The site on this target, a VapC family toxin of a type II toxin-antitoxin system from an unclassified Methylosinus, poses a mixed chemical problem. A binder has to cover hydrophobic helix surfaces while accommodating exposed loop backbone, prolines and scattered charges. All structures and effects described here are a model's predictions, plausible but never measured.

Target: MILDTHVVLWWMLGEPRLPPEAVETIAKQPALFVSVASVWEFEIKSASGRLPGNIDFLEAVAALRCELLSIDAEDAVVAARLPPHHGDPFDRMIIAQARHRDLTIATHDRAFDRYATPILCV

Starting minibinder, 94 residues: SELREEAMEYYKHILKAQKNFRKNIKKLFKELAKEDDPKKRQEILKKIAKLNRSFMGKYKYHMDLIDDLMKKMSPKERKELKKEMKEYKKKFFQ

This is the structural model for those sequences.
């Protein structure tokens, strides 16, 4: 299962948009993945002052033993060629990496359904 | 108004609970990071899930009380309350 950026962040913050059922389902997964694109998106938000300064995204990813997915050339090509249902380049990268690896995406965004990849909607 | 003040007291309780949640979840993630035994890791993950469920239960309970109070307010009072809550949260987590 690949986690989008907001799922990890909301878990750490106690954000009400992340229901307890989603947390329990994610915790039972045999393998968790996080894209380097999510690390990049988090660091952009942190640098702009939009996040509390005491969140360590990479520490949480490491504690969960998530595999960090590097972005390769094929991922970039697939992301660029996705149908235009979603414009955010970070989300498009997560979708591309999930499709290429047959991974379910944990996400709050129903727009991910349009890409014919399994989702855990939070 | 008395309704607005009561709603703010419930909201302050939620924020204190959220702050405690963030502190406790951070400690549990640090424990999880150090643990290699699969059985013990699963026990820590269960503690994390329980902490999340307990906090979300408190959040929902107090937000439902605030919503009930807002039903007794004018549209102007509701708008002012939402603004006050937003400003308080921003300062509280500064």
């Amino acid at each position: 299962m690949i986690l989008d950026t907001h799922v990890v962040l909301w878990w750490m913050l106690g954000e009400p948009r992340l229901p307890p059922e989603a947390v329990e389902t994610i915790a039972k997964q045999p393998a968790l993945f996080v894209s380097v694109a999510s690390v990049w998106e988090f660091e952009i938000k942190s640098a702009s002052g939009r996040l509390p300064g005491n969140i360590d995204f990479l520490e949480a990813v490491a504690a969960l033993r998530c595999e960090l997915l590097s972005i390769d050339a094929e991922d970039a090509v697939v992301a660029a060629r996705l149908p235009p249902h979603h414009g955010d380049p970070f989300d498009r990268m997560i979708i591309a990496q999930a499709r290429h690896r047959d991974l379910t995406i944990a996400t709050h965004d129903r727009a991910f359904d349009r890409y014919a990849t399994p989702i855990l909607c939070v | 108004s008395e309704l607005r003040e009561e709603a703010m007291e419930y909201y302050k309780h939620i924020l204190k609970a959220q702050k405690n949640f963030r502190k406790n979840i951070k400690k549990l993630f640090k424990e999880l990071a150090k643990e290699d035994d699969p059985k013990k890791r699963q026990e820590i993950l269960k503690k994390i899930a329980k902490l999340n469920r307990s906090f979300m239960g408190k959040y929902k309970y107090h937000m439902d009380l605030i919503d009930d109070l807002m039903k007794k307010m004018s549209p102007k009072e509701r708008k002012e309350l939402k603004k006050e809550m937003k400003e308080y949260k921003k300062k509280f987590f500064q």

Each design made one or more swaps in the parent, meaning the best binder up to that point. Swaps were carried forward only when a design became the new parent.

## Design 1: Y59L

Binder Tyr59, on helix 2, rested against target Pro16. With leucine there, the design scored far below the parent, and the model could not place the binder reliably. Aromatic rings stack well on proline, and a smaller, branched side chain probably could not replace that flat face.

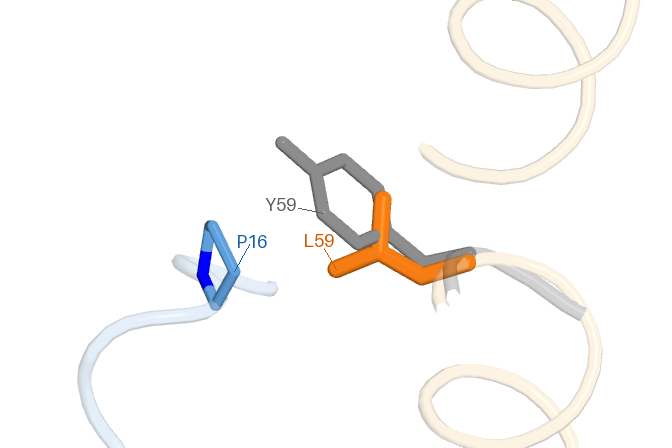
Y59L beside target Pro16, with the old side chain in gray, the new one in orange and target residues in blue. Here and below, any dashes link polar atoms that lie close in one sampled model; the text counts only contacts that most of the models share.

## Design 2: A33G

Binder Ala33, near the end of helix 1, touched target Ala63 and made a backbone hydrogen bond to target Arg65. Glycine made the modelled interaction much stronger, and this became the parent. The hydrogen bond remained, the Ala63 packing went, and binder Lys30 gained contact with target Glu59. Removing the methyl group may have let the helix settle differently against the target.

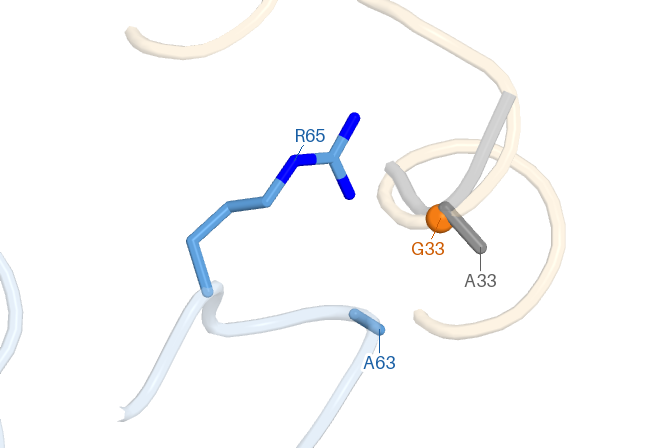
A33G with target Ala63 and Arg65.

## Design 3: R22Q

On binder helix 1, Arg22 lay against target Leu13 and hydrogen-bonded to its backbone. The glutamine design fell far below the parent. Gln22 held no consistent contact with the target, so although it can donate hydrogen bonds, it probably lacked the reach.

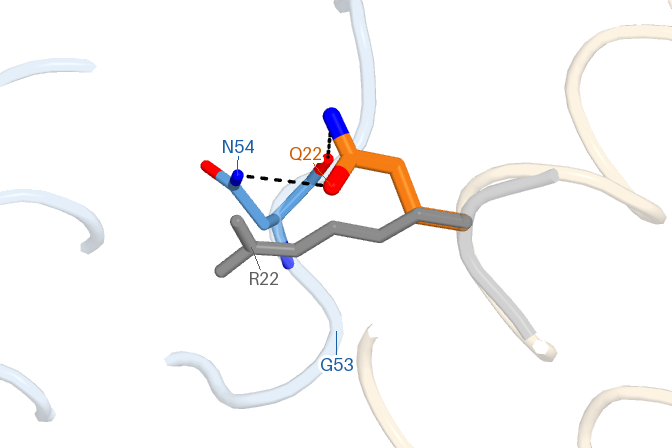
R22Q with target Gly53 and Asn54.

## Design 4: K89N

Lys89, on binder helix 3, only grazed target Glu15. The modelled interaction became much weaker with asparagine, and no dependable binding mode emerged. So slight a contact does not explain that, though lost charge attraction or asparagine's poor helix propensity might contribute.

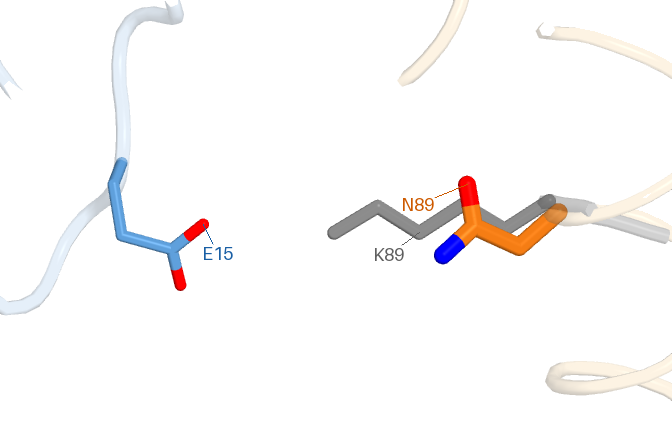
K89N with target Glu15.

## Design 5: N52H

Binder Asn52, on helix 2, sat against target Val23. Histidine scored about level with the parent and was not kept. It touched target Leu18, Pro20 and Val23 and hydrogen-bonded to the Leu18 backbone. The cost of burying a polar ring may have offset the added contacts.

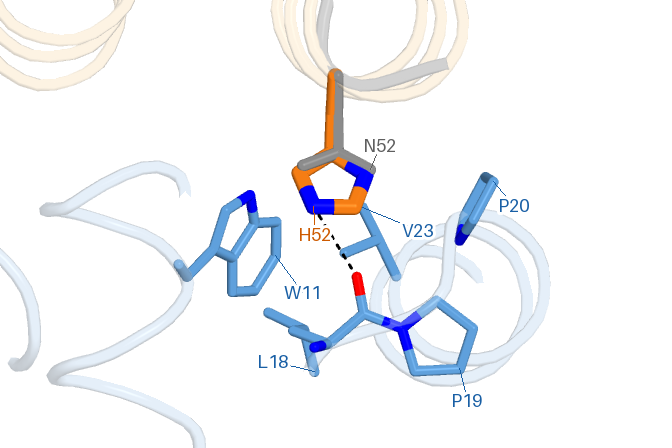
N52H with target Trp11, Leu18, Pro19, Pro20 and Val23.

## Design 6: R41N/M56Y

Both swaps were on binder helix 2. Arg41 hydrogen-bonded to the backbone of target Ala63 and lay against target Arg65 despite their like charges, while Met56 covered target Gly14, Glu15, Pro16 and Pro20. The pair scored far below the parent, leaving the binder's placement uncertain. Asparagine may have been too short or tyrosine too bulky, but their effects cannot be separated.

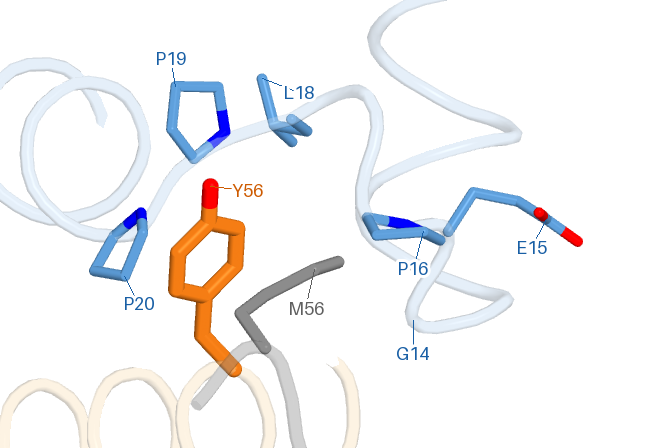
M56Y with target Gly14, Glu15, Pro16 and Pro20 among its neighbours.

## Design 7: A49V/N52H

Binder Ala49, on helix 2, skimmed target Val23 and Glu24, and binder Asn52 leaned on that same valine. Together the swaps strengthened the modelled interaction, giving a new parent. Val49 packed against target Glu24, while His52 met target Trp11, Leu18 and Val23 and bonded to the Leu18 backbone. Since N52H alone had been neutral, valine likely made the difference, either by filling a gap or by helping to seat the histidine.

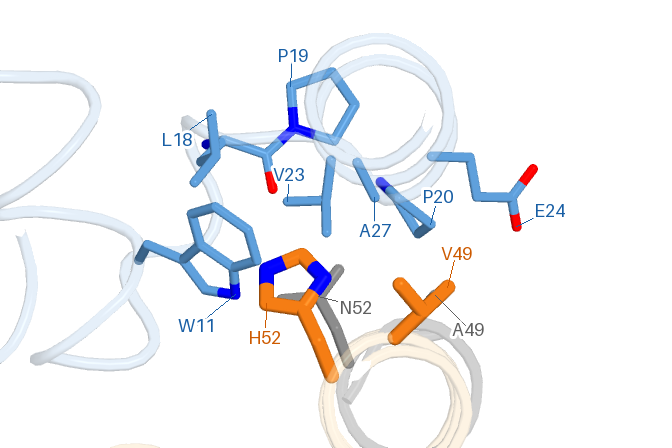
A49V/N52H with nearby target residues, including Trp11, Leu18, Val23 and Glu24.

## Design 8: R22W/F29W

On binder helix 1, Arg22 held target Leu13, and Phe29 occupied a hydrophobic patch formed by target Trp11, Met12, Ala60, Ala63 and Leu64. The two tryptophans made the modelled interaction much weaker, with no trustworthy docked arrangement. Losing the arginine's hydrogen bond, overfilling the patch, or both could be responsible.

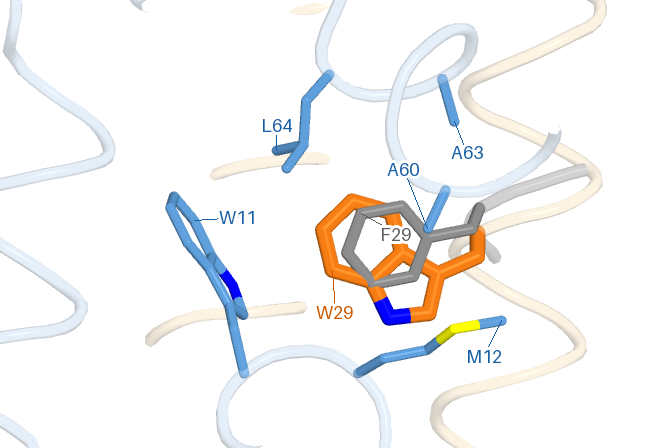
F29W with target Trp11, Met12, Ala60, Ala63 and Leu64.

## Design 9: F29Q/Y59F

Binder Phe29 filled that same patch, and binder Tyr59 lay on target Pro16. This design landed far below the parent and could not be docked with confidence. A polar amide on a hydrophobic surface seems the likelier cause, but the loss of the tyrosine hydroxyl was never tested alone.

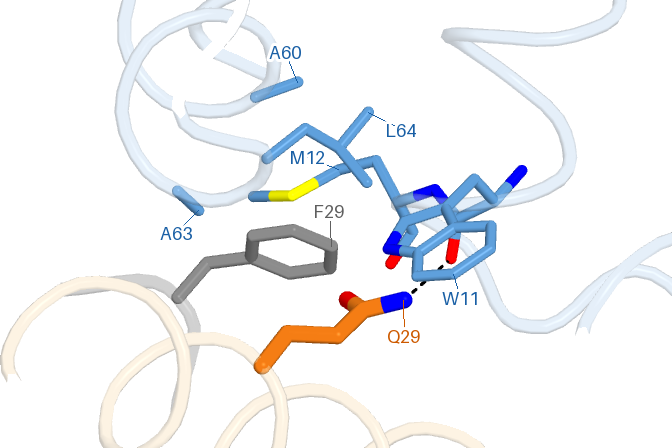
F29Q with target Trp11, Met12, Ala60, Ala63 and Leu64.

## Design 10: M56T

Binder Met56 stretched across target Gly14, Glu15, Pro16 and Pro20. Threonine weakened the modelled interaction, keeping only the Pro20 contact. Binder His52 traded its hydrogen bond to target Leu18 for one to Trp11, and binder Lys89 lost a salt bridge that it made with target Glu15 in the parent. A short, branched side chain apparently could not follow the loop as flexible methionine did.

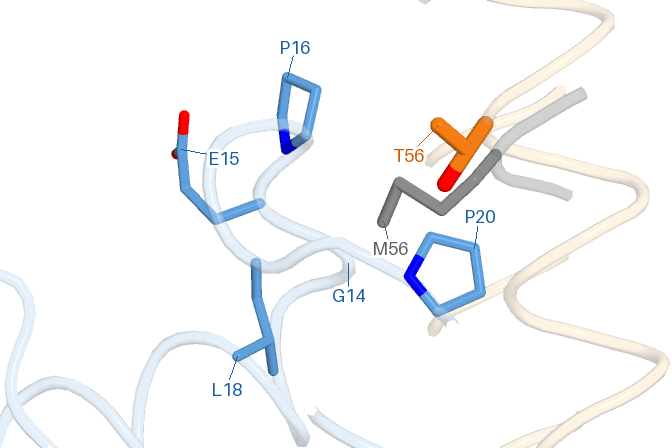
M56T with target Gly14, Glu15, Pro16, Leu18 and Pro20.

## Design 11: R53Y

Arg53, on binder helix 2, touched target Pro20 and formed a salt bridge with target Glu24. Tyrosine left the modelled interaction essentially unchanged, so the parent stayed. It contacted target Pro20 and Glu21 and hydrogen-bonded to Glu24. Elsewhere, binder Gly33 regained a backbone bond to target Arg65, binder His52 switched its bond to target Trp11, and binder Met56 lost part of its loop contact. The gains and losses plausibly cancelled.

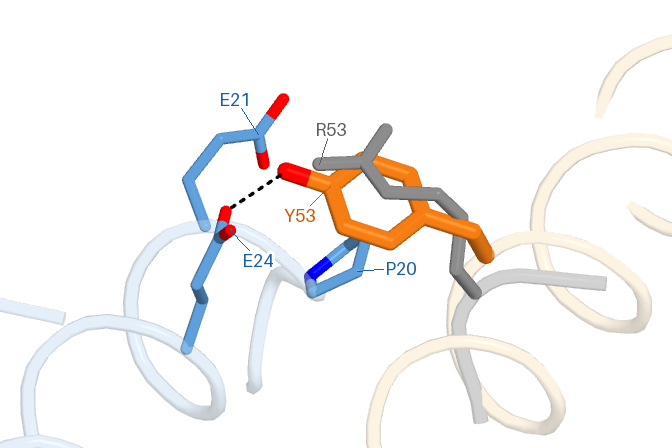
R53Y with target Pro20, Glu21 and Glu24.

## Design 12: L45K

Leu45, on binder helix 2, made only glancing contact with target Ala27 and Leu64. Lysine scored on a par with the parent and was not adopted. It just brushed Ala27, suggesting a rim position where a charge can stay in water.

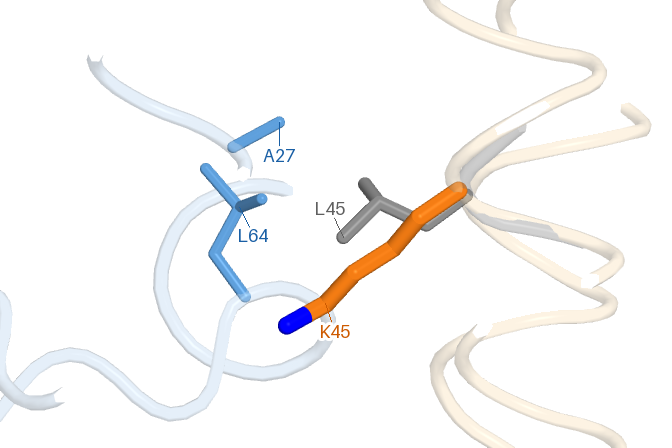
L45K with target Ala27 and Leu64.

## Design 13: Q18E

Gln18, on binder helix 1, hydrogen-bonded to the backbone of target Leu13 and Gly14. With glutamate the modelled interaction got much weaker. Glu18 scarcely reached Leu13, and binder His52 and Met56 also lost contacts with the target loop. Glutamate has nearly glutamine's shape but cannot donate hydrogen bonds when charged, which probably made it a poor partner for backbone carbonyls.

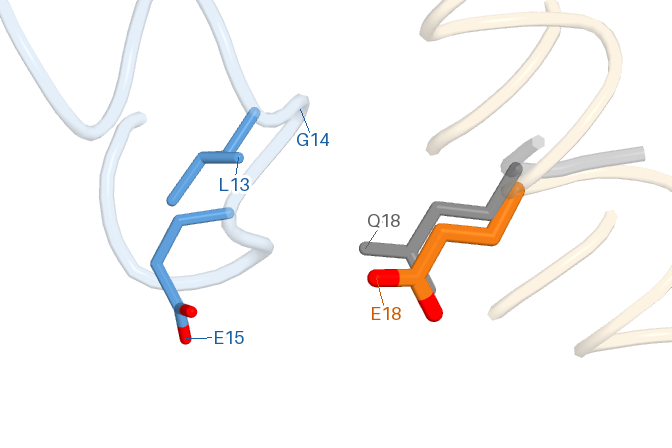
Q18E with target Leu13, Gly14 and Glu15.

## Design 14: G33P/V49A

In the parent, binder Gly33 lightly touched target Ala63 and Arg65, and binder Val49 pressed on target Glu24. The combination scored far below the parent, and the model found no convincing complex. Proline may have distorted the end of helix 1, while V49A undid an apparently helpful swap, so neither can take sole blame.

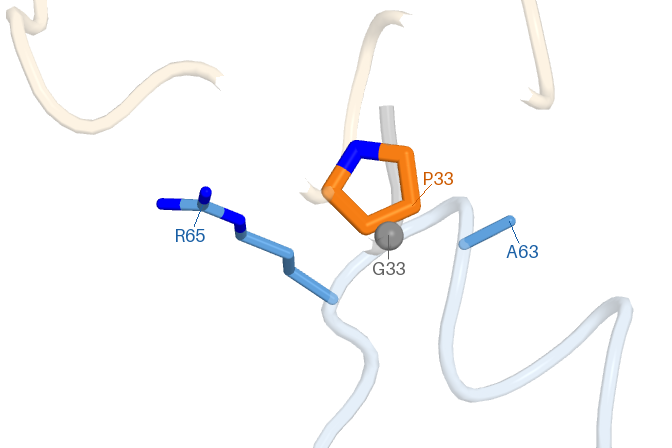
G33P with target Ala63 and Arg65.

## Design 15: R22A

Binder Arg22 supplied both packing and a hydrogen bond to the backbone at target Leu13. Alanine put the design far below the parent. It still touched Leu13, but the bond was gone, and binder Phe21, Ile25 and Phe55 lost contact with target Leu13, Met12 and Gly14, respectively. Together with R22Q, this suggests that a long hydrogen bond donor here keeps the neighbouring residues seated.

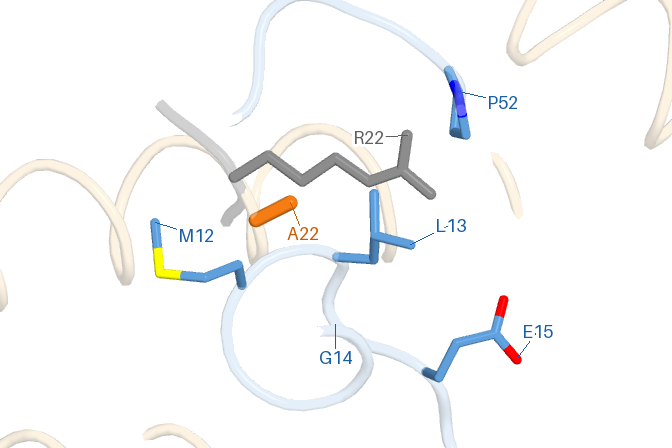
R22A with target Met12, Leu13, Gly14, Glu15 and Pro52.

## Design 16: F21Y

Phe21, on binder helix 1, lay over target Leu13 and Gly14. The tyrosine design scored above the parent and replaced it. Tyr21 kept both contacts and added a hydrogen bond to the backbone of target Trp11. The ring was probably already positioned so that a hydroxyl could bond with little rearrangement.

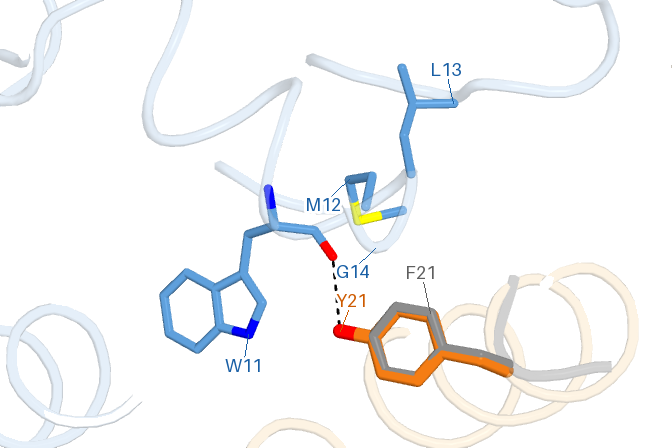
F21Y with target Trp11, Met12, Leu13 and Gly14.

## What the predictions favor

Design 16 was the best overall, carrying F21Y/A33G/A49V/N52H. It scored far above the starting binder, and its interface was predicted with confidence.

Final sequence: SELREEAMEYYKHILKAQKNYRKNIKKLFKELGKEDDPKKRQEILKKIVKLHRSFMGKYKYHMDLIDDLMKKMSPKERKELKKEMKEYKKKFFQ

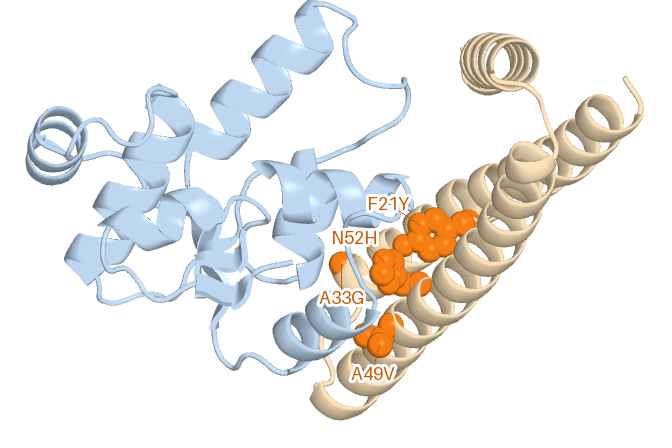
The final complex, with the target in pale blue, the binder in pale orange and side chains that differ from the start as orange spheres.

The predictions favor a binder that hydrogen-bonds to the target backbone from Trp11 to Gly14, using an amide at binder position 18, tyrosine at 21 and arginine at 22. Around those bonds they favor well-fitted packing: flexible Met56 along the target loop, an aromatic ring at 59 over target Pro16, and probably Phe29 in the hydrophobic patch, though that residue was changed only in paired swaps. They also favor glycine at binder position 33, Val49 together with His52, and keeping Lys89. Binder positions 45 and 53 tolerated the one alternative each was given.

The binder changes to avoid, by these predictions, are an acid at 18, shorter side chains at 22 or 56, leucine at 59 and asparagine at 89. A polar or oversized residue at 29, proline at 33, asparagine at 41 and tyrosine at 56 are also suspect, on the less direct evidence of paired swaps.